Reshaping an antibody against a 4Fe-4S ferredoxin-type protein

The target is a small protein containing a 4Fe-4S ferredoxin-type domain, a fold known for holding iron-sulfur clusters with its cysteines. The site of interest is mostly loop, with exposed backbone running between hydrophobic side chains.

The target sequence is: MAKVVIDELRCKGCALCTAACPHGLLQLRRTISRQGFFPVELSSDKQDRCTSCALCAQMCPDLAISVFRKKKSE

The binder is an antibody Fv with a heavy chain (HC) and a light chain (LC), and it starts as: VH: EVQLVQSGAEVKKPGSSVKVSCKASGGSFYYKWISWVRQAPGQGLEWMGAIFPVIGMTNYAQKFQGRVTITADESTSTAYMELSSLRSEDTAVYYCARAGELPLELAYWGQGTLVTVSS VL: NFMLTQPHSVSESPGKTVTISCTRSSGSLGYKFLQWYQQRPGSAPTTVIYEGSKRPSGVPDRFSGSIDSSSNSASLTISGLKTEDEADYYCQSSESSSIPLVFGGGTKLTVL

Residues are numbered sequentially along each chain, not by an antibody scheme. Every structure here is a prediction, and every binding outcome is inferred from those structures, not measured.

At the start, HC F52, I55 and M57 gather around target L28, while HC N59 and the backbone of HC T58 hydrogen-bond to target R30. HC W33, L102 and P103 cover target G36 to F38, and the LC meets the stretch from target I32 to G36. A script chooses the substitutions, and each mutant is made from, and compared with, the best design so far, called the parent sequence.

The first mutant is HC P103V, replacing a CDR-H3 proline that rests against target F37 and F38. The substitution is predicted to reduce affinity for the target sharply. No reliable bound arrangement emerges, so the valine's contacts are unknown. Proline stacks well on aromatic rings and restrains its own backbone, and valine may miss both roles. The proline stays.

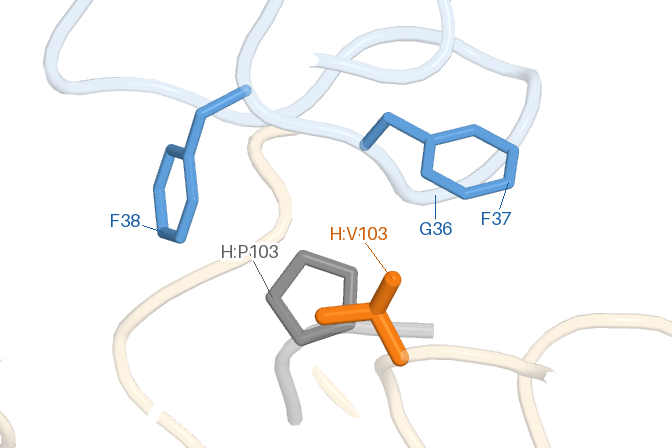
HC P103V, laid onto the parent's pose beside target G36, F37 and F38, with the old side chain gray, the new one orange and target residues blue. Each close-up shows one of several predicted models, with close polar atoms joined by dashes; the text goes by what most predictions agree on, which may be fewer bonds.

HC Y31R replaces a CDR-H1 tyrosine that only grazes target C14 and L16. Applied to this binder, it yields a tighter predicted binder. The arginine hydrogen-bonds to the backbone of target C14 and lies against target L16. Its shape probably suits this spot, with a hydrocarbon stem for the leucine and a tip that can donate to a carbonyl. This mutant becomes the parent sequence.

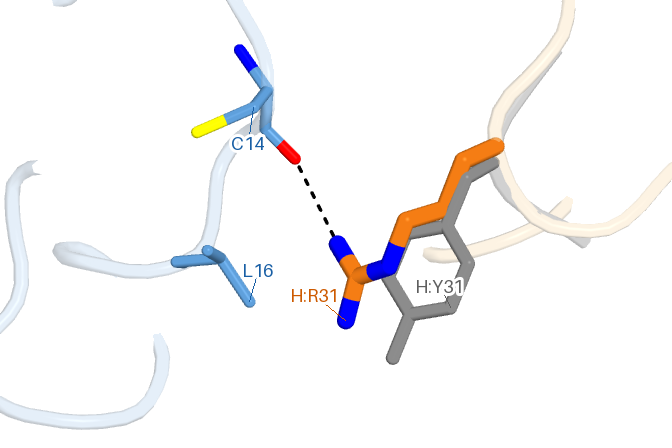
HC Y31R beside target C14 and L16.

In CDR-H2, HC N59L changes the asparagine that hydrogen-bonds to target R30. Swapped into the parent sequence, it boosts modelled binding. The leucine gives up that bond and settles against target F38, and HC L104 gains a contact with target I32. Covering an aromatic ring is plausibly worth more here than a polar bond that competes with water. The substitution is carried forward.

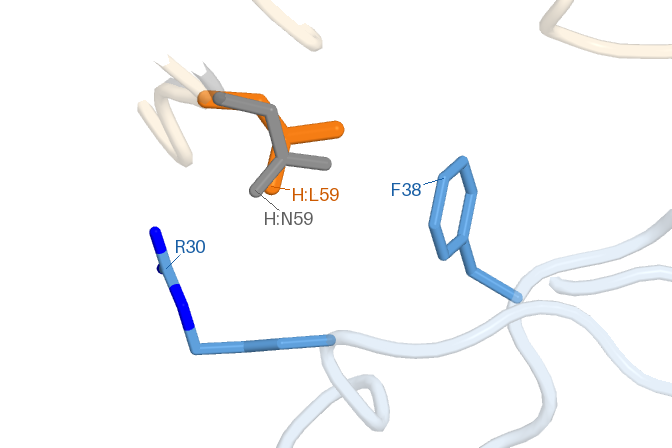
HC N59L with target R30 and F38.

HC L102K alters a CDR-H3 leucine lying across target G36 and F37. This mutant's predicted affinity increases. The lysine keeps both contacts and adds a hydrogen bond to the backbone of target Q35, and LC K32 now hydrogen-bonds to that glutamine too. The lysine's carbon chain seems to do the leucine's job while its amine reaches a polar partner. It joins the parent sequence.

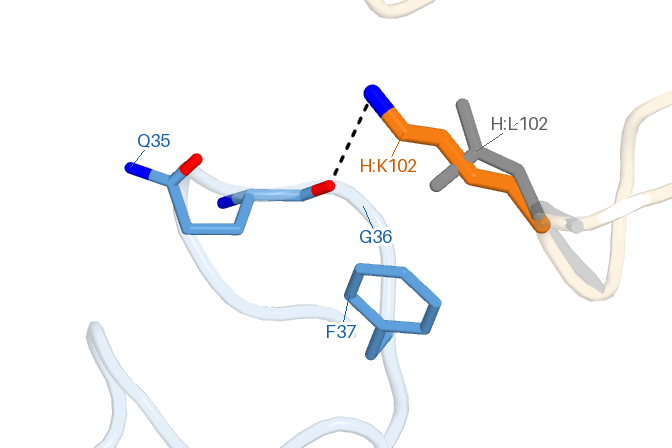
HC L102K next to target Q35, G36 and F37.

LC K32Q replaces the CDR-L1 lysine that hydrogen-bonds to target Q35. With it, the binder is expected to hold the target about as firmly. The glutamine merely brushes target R34 and Q35, which suggests that the lost bond contributes little. The parent sequence keeps its lysine.

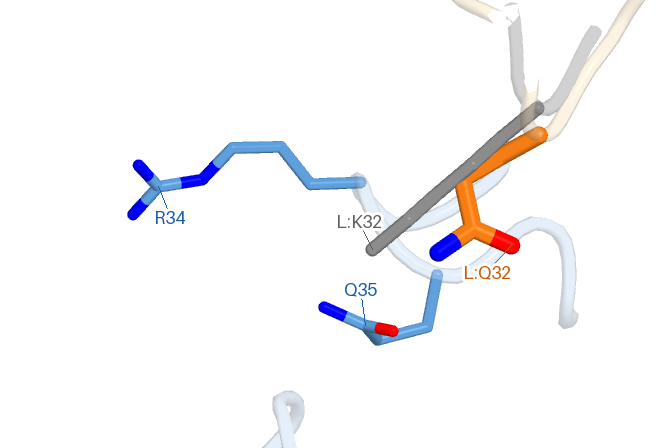
LC K32Q near target R34 and Q35.

HC I55N changes a CDR-H2 isoleucine nestled against target A15 and L28. The substitution reduces computed affinity. The asparagine makes only glancing contact with target L28, and HC L59 loses a contact it has with target R30 in the parent. A polar amide is probably a poor match for this greasy patch, and the isoleucine remains.

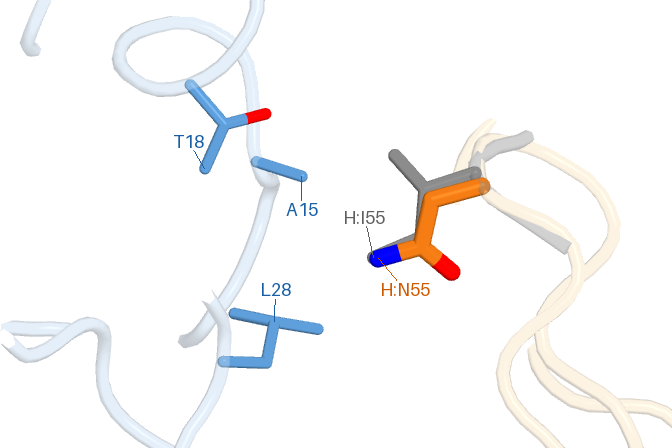
HC I55N with target A15, T18 and L28.

The next mutant pairs HC F52E with HC L104Y. The phenylalanine sits on target C14 and L28, and the leucine on target I32 and F38. Together, the substitutions yield a far looser predicted binder, with no dependable placement on the target. A charge on a hydrophobic patch could be responsible, as could a bulky ring in the leucine's space, but this mutant cannot separate them. Neither is kept.

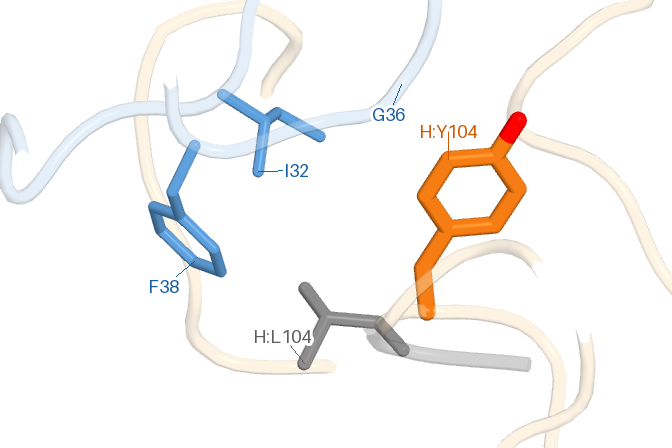
HC L104Y beside target I32, G36 and F38.

HC K102G replaces the lysine that covers target G36 and F37 and bonds to the backbone of target Q35. In the parent sequence, this change severely impairs predicted binding. Glycine hardly reaches the target, and the surrounding contacts shift. HC P103 loses target F37, HC L59 loses target R30, HC L104 trades target F38 for G36, and HC M57 picks up target F38. The missing side chain and a more flexible loop may both contribute. The lysine is retained.

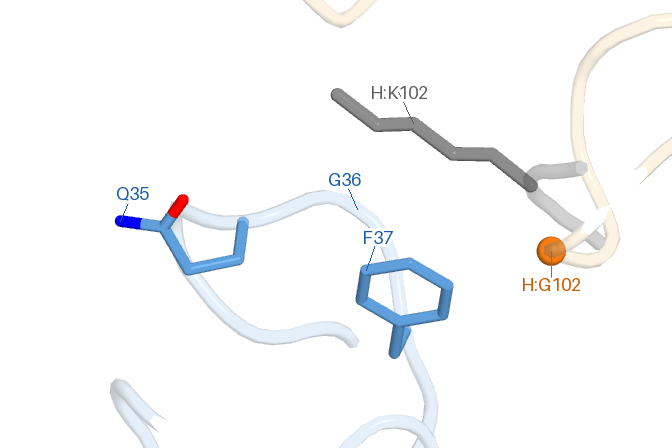
HC K102G with target Q35, G36 and F37.

HC W33I exchanges the CDR-H1 tryptophan that leans on target F38. The mutant's computed affinity falls steeply, and the complex is too uncertain for its contacts to be read. Isoleucine is also hydrophobic, so the size or flatness of the tryptophan ring is likely what counts. The parent sequence is unchanged.

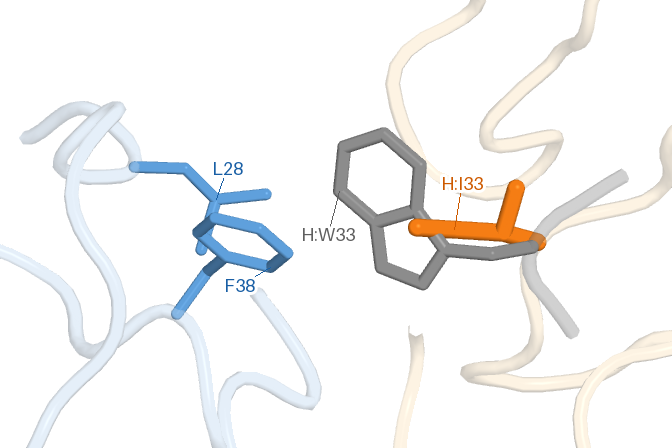
HC W33I near target L28 and F38.

HC P103S and LC F33N come together, replacing the proline on target F37 and F38 and the CDR-L1 phenylalanine on target I32, R34 and G36. With both, the binder is predicted to hold the target much less firmly, and it finds no convincing position. Losing the proline might be enough, given the earlier valine result, so the asparagine's share is unknown. Both are dropped.

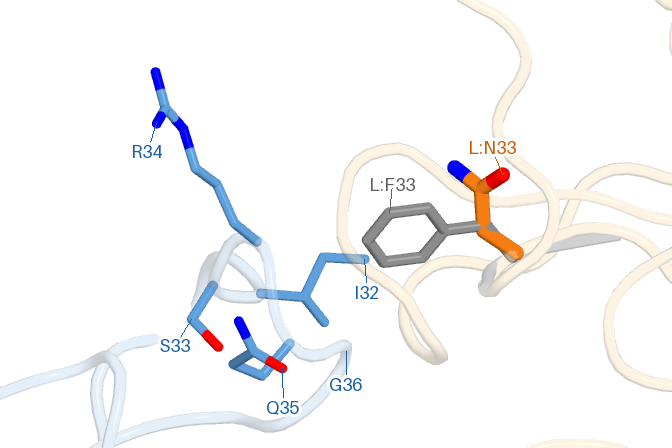
LC F33N, laid onto the parent's pose, with target I32 through G36.

Another pair is HC R31K and HC L59K. The arginine bonds to the backbone of target C14 and touches target L16, while the leucine contacts target R30 and F38. These substitutions greatly reduce expected affinity and leave no trustworthy model of the complex. Lysine may fail to reproduce arginine's reach, or a positive charge may sit badly beside target R30, but neither effect is isolated. The parent sequence stands.

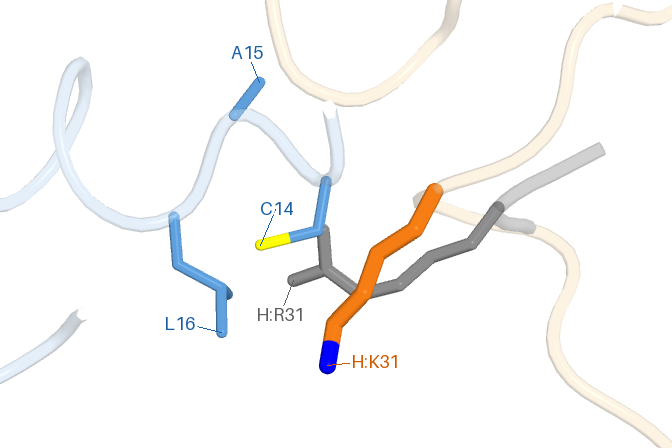
HC R31K beside target C14, A15 and L16.

HC L104H changes only the CDR-H3 leucine that touches target I32 and F38. Applied to this binder, it yields a much looser modelled complex. The histidine leaves both residues and rests on target G36 instead. A polar ring probably fits these hydrophobic neighbors less well than leucine, a reading consistent with the paired mutant that puts tyrosine here. The leucine stays.

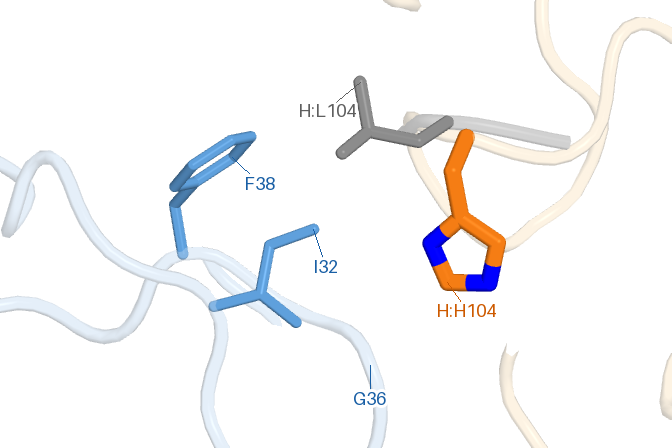
HC L104H with target I32, G36 and F38.

LC F33I and LC E95D replace the phenylalanine on target I32, R34 and G36 and a CDR-L3 glutamate that just skims target I32. Swapped into the parent sequence, the pair boosts predicted binding. The isoleucine keeps target I32 and G36 but not R34, the aspartate remains peripheral, and LC K32 loses its hydrogen bond to target Q35. These contacts do not explain the gain, and neither substitution can be credited alone. Both are carried forward.

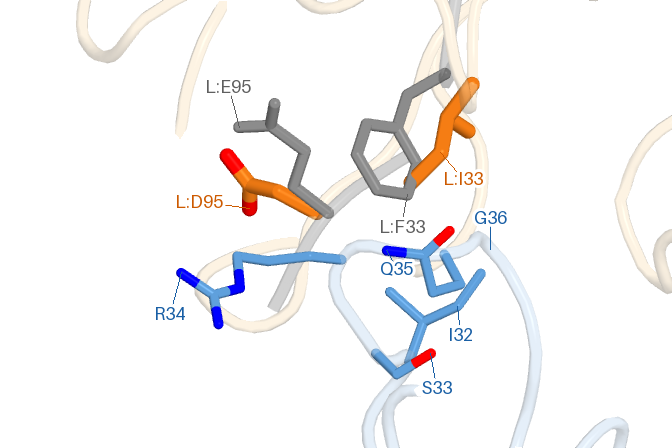
LC F33I and LC E95D alongside target I32 through G36.

HC I55R returns to the isoleucine on target A15 and L28. This mutant's predicted affinity decreases. The arginine hydrogen-bonds to target T18 but abandons the hydrophobic contacts, and HC F52 comes away from target C14. As with asparagine, the lost nonpolar packing is the likely cost, and the new bond apparently does not repay it. The isoleucine is kept.

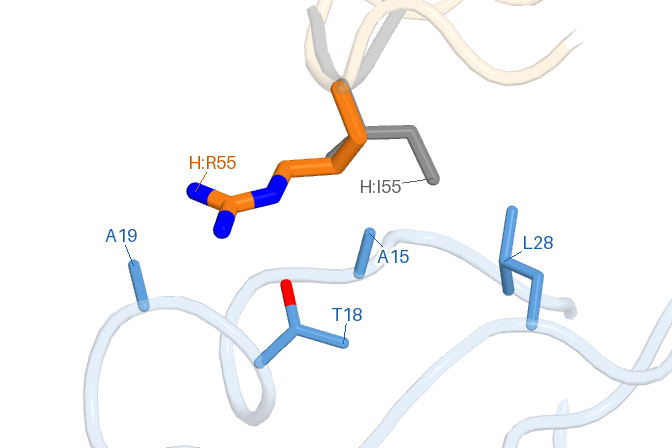
HC I55R with target A15, T18, A19 and L28.

HC K102G is tried again, now with the two LC substitutions in place and the lysine still engaging target Q35, G36 and F37. With it, the binder is expected to hold the target far less firmly. Glycine again makes only faint contact with target G36 and F37, and this time LC I33 loses target G36. A similar result in two backgrounds suggests that the position needs a substantial side chain. The mutant is set aside.

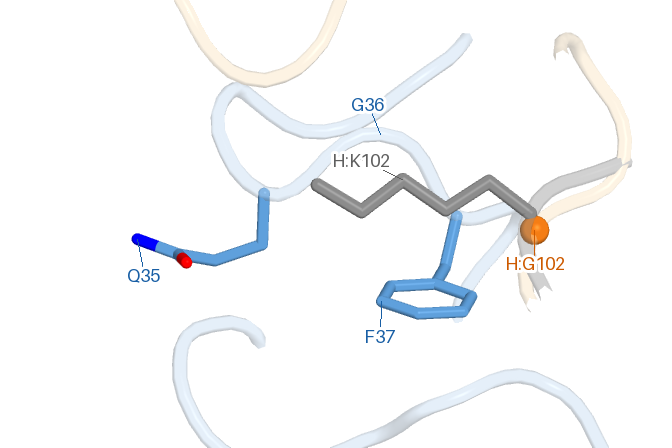
HC K102G beside target Q35, G36 and F37.

The best design overall carries HC Y31R, N59L and L102K with LC F33I and E95D, and is predicted to bind far better than the starting antibody. Its confidently modelled interface also shows the unchanged HC E101 forming a salt bridge with target K12 and touching target F37.

Its sequence is: VH: EVQLVQSGAEVKKPGSSVKVSCKASGGSFYRKWISWVRQAPGQGLEWMGAIFPVIGMTLYAQKFQGRVTITADESTSTAYMELSSLRSEDTAVYYCARAGEKPLELAYWGQGTLVTVSS VL: NFMLTQPHSVSESPGKTVTISCTRSSGSLGYKILQWYQQRPGSAPTTVIYEGSKRPSGVPDRFSGSIDSSSNSASLTISGLKTEDEADYYCQSSDSSSIPLVFGGGTKLTVL

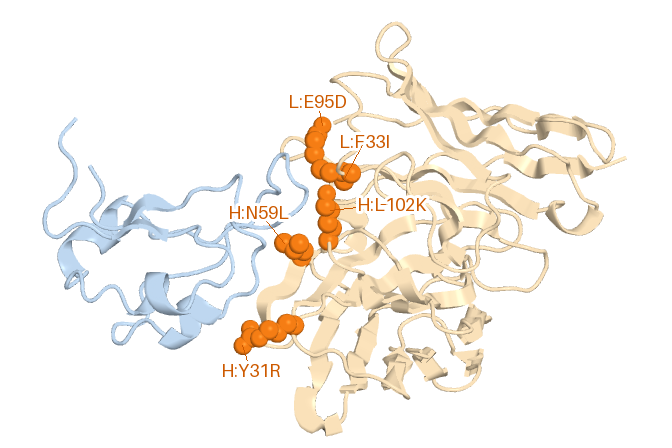
The whole final complex, with the target pale blue, the binder pale orange and side chains that differ from the start as orange spheres.

For this target, the predictions favor a closely fitted hydrophobic center. Around target I32, F37 and F38, that means tryptophan at HC 33, proline at HC 103 and leucines at HC 59 and 104. Over target A15 and L28, they prefer isoleucine at HC 55 to either polar replacement. HC F52 also covers target L28, though it is never varied alone.

Where the target offers backbone, the predictions favor long side chains that both pack and donate a hydrogen bond: arginine at HC 31 for target C14, and lysine at HC 102 for target Q35. The LC looks more forgiving, accepting glutamine at position 32, and isoleucine at 33 together with aspartate at 95. The changes to avoid, by these predictions, are shrinking HC W33, replacing HC P103, stripping HC 102 to glycine, and putting polar groups at HC 55 or 104.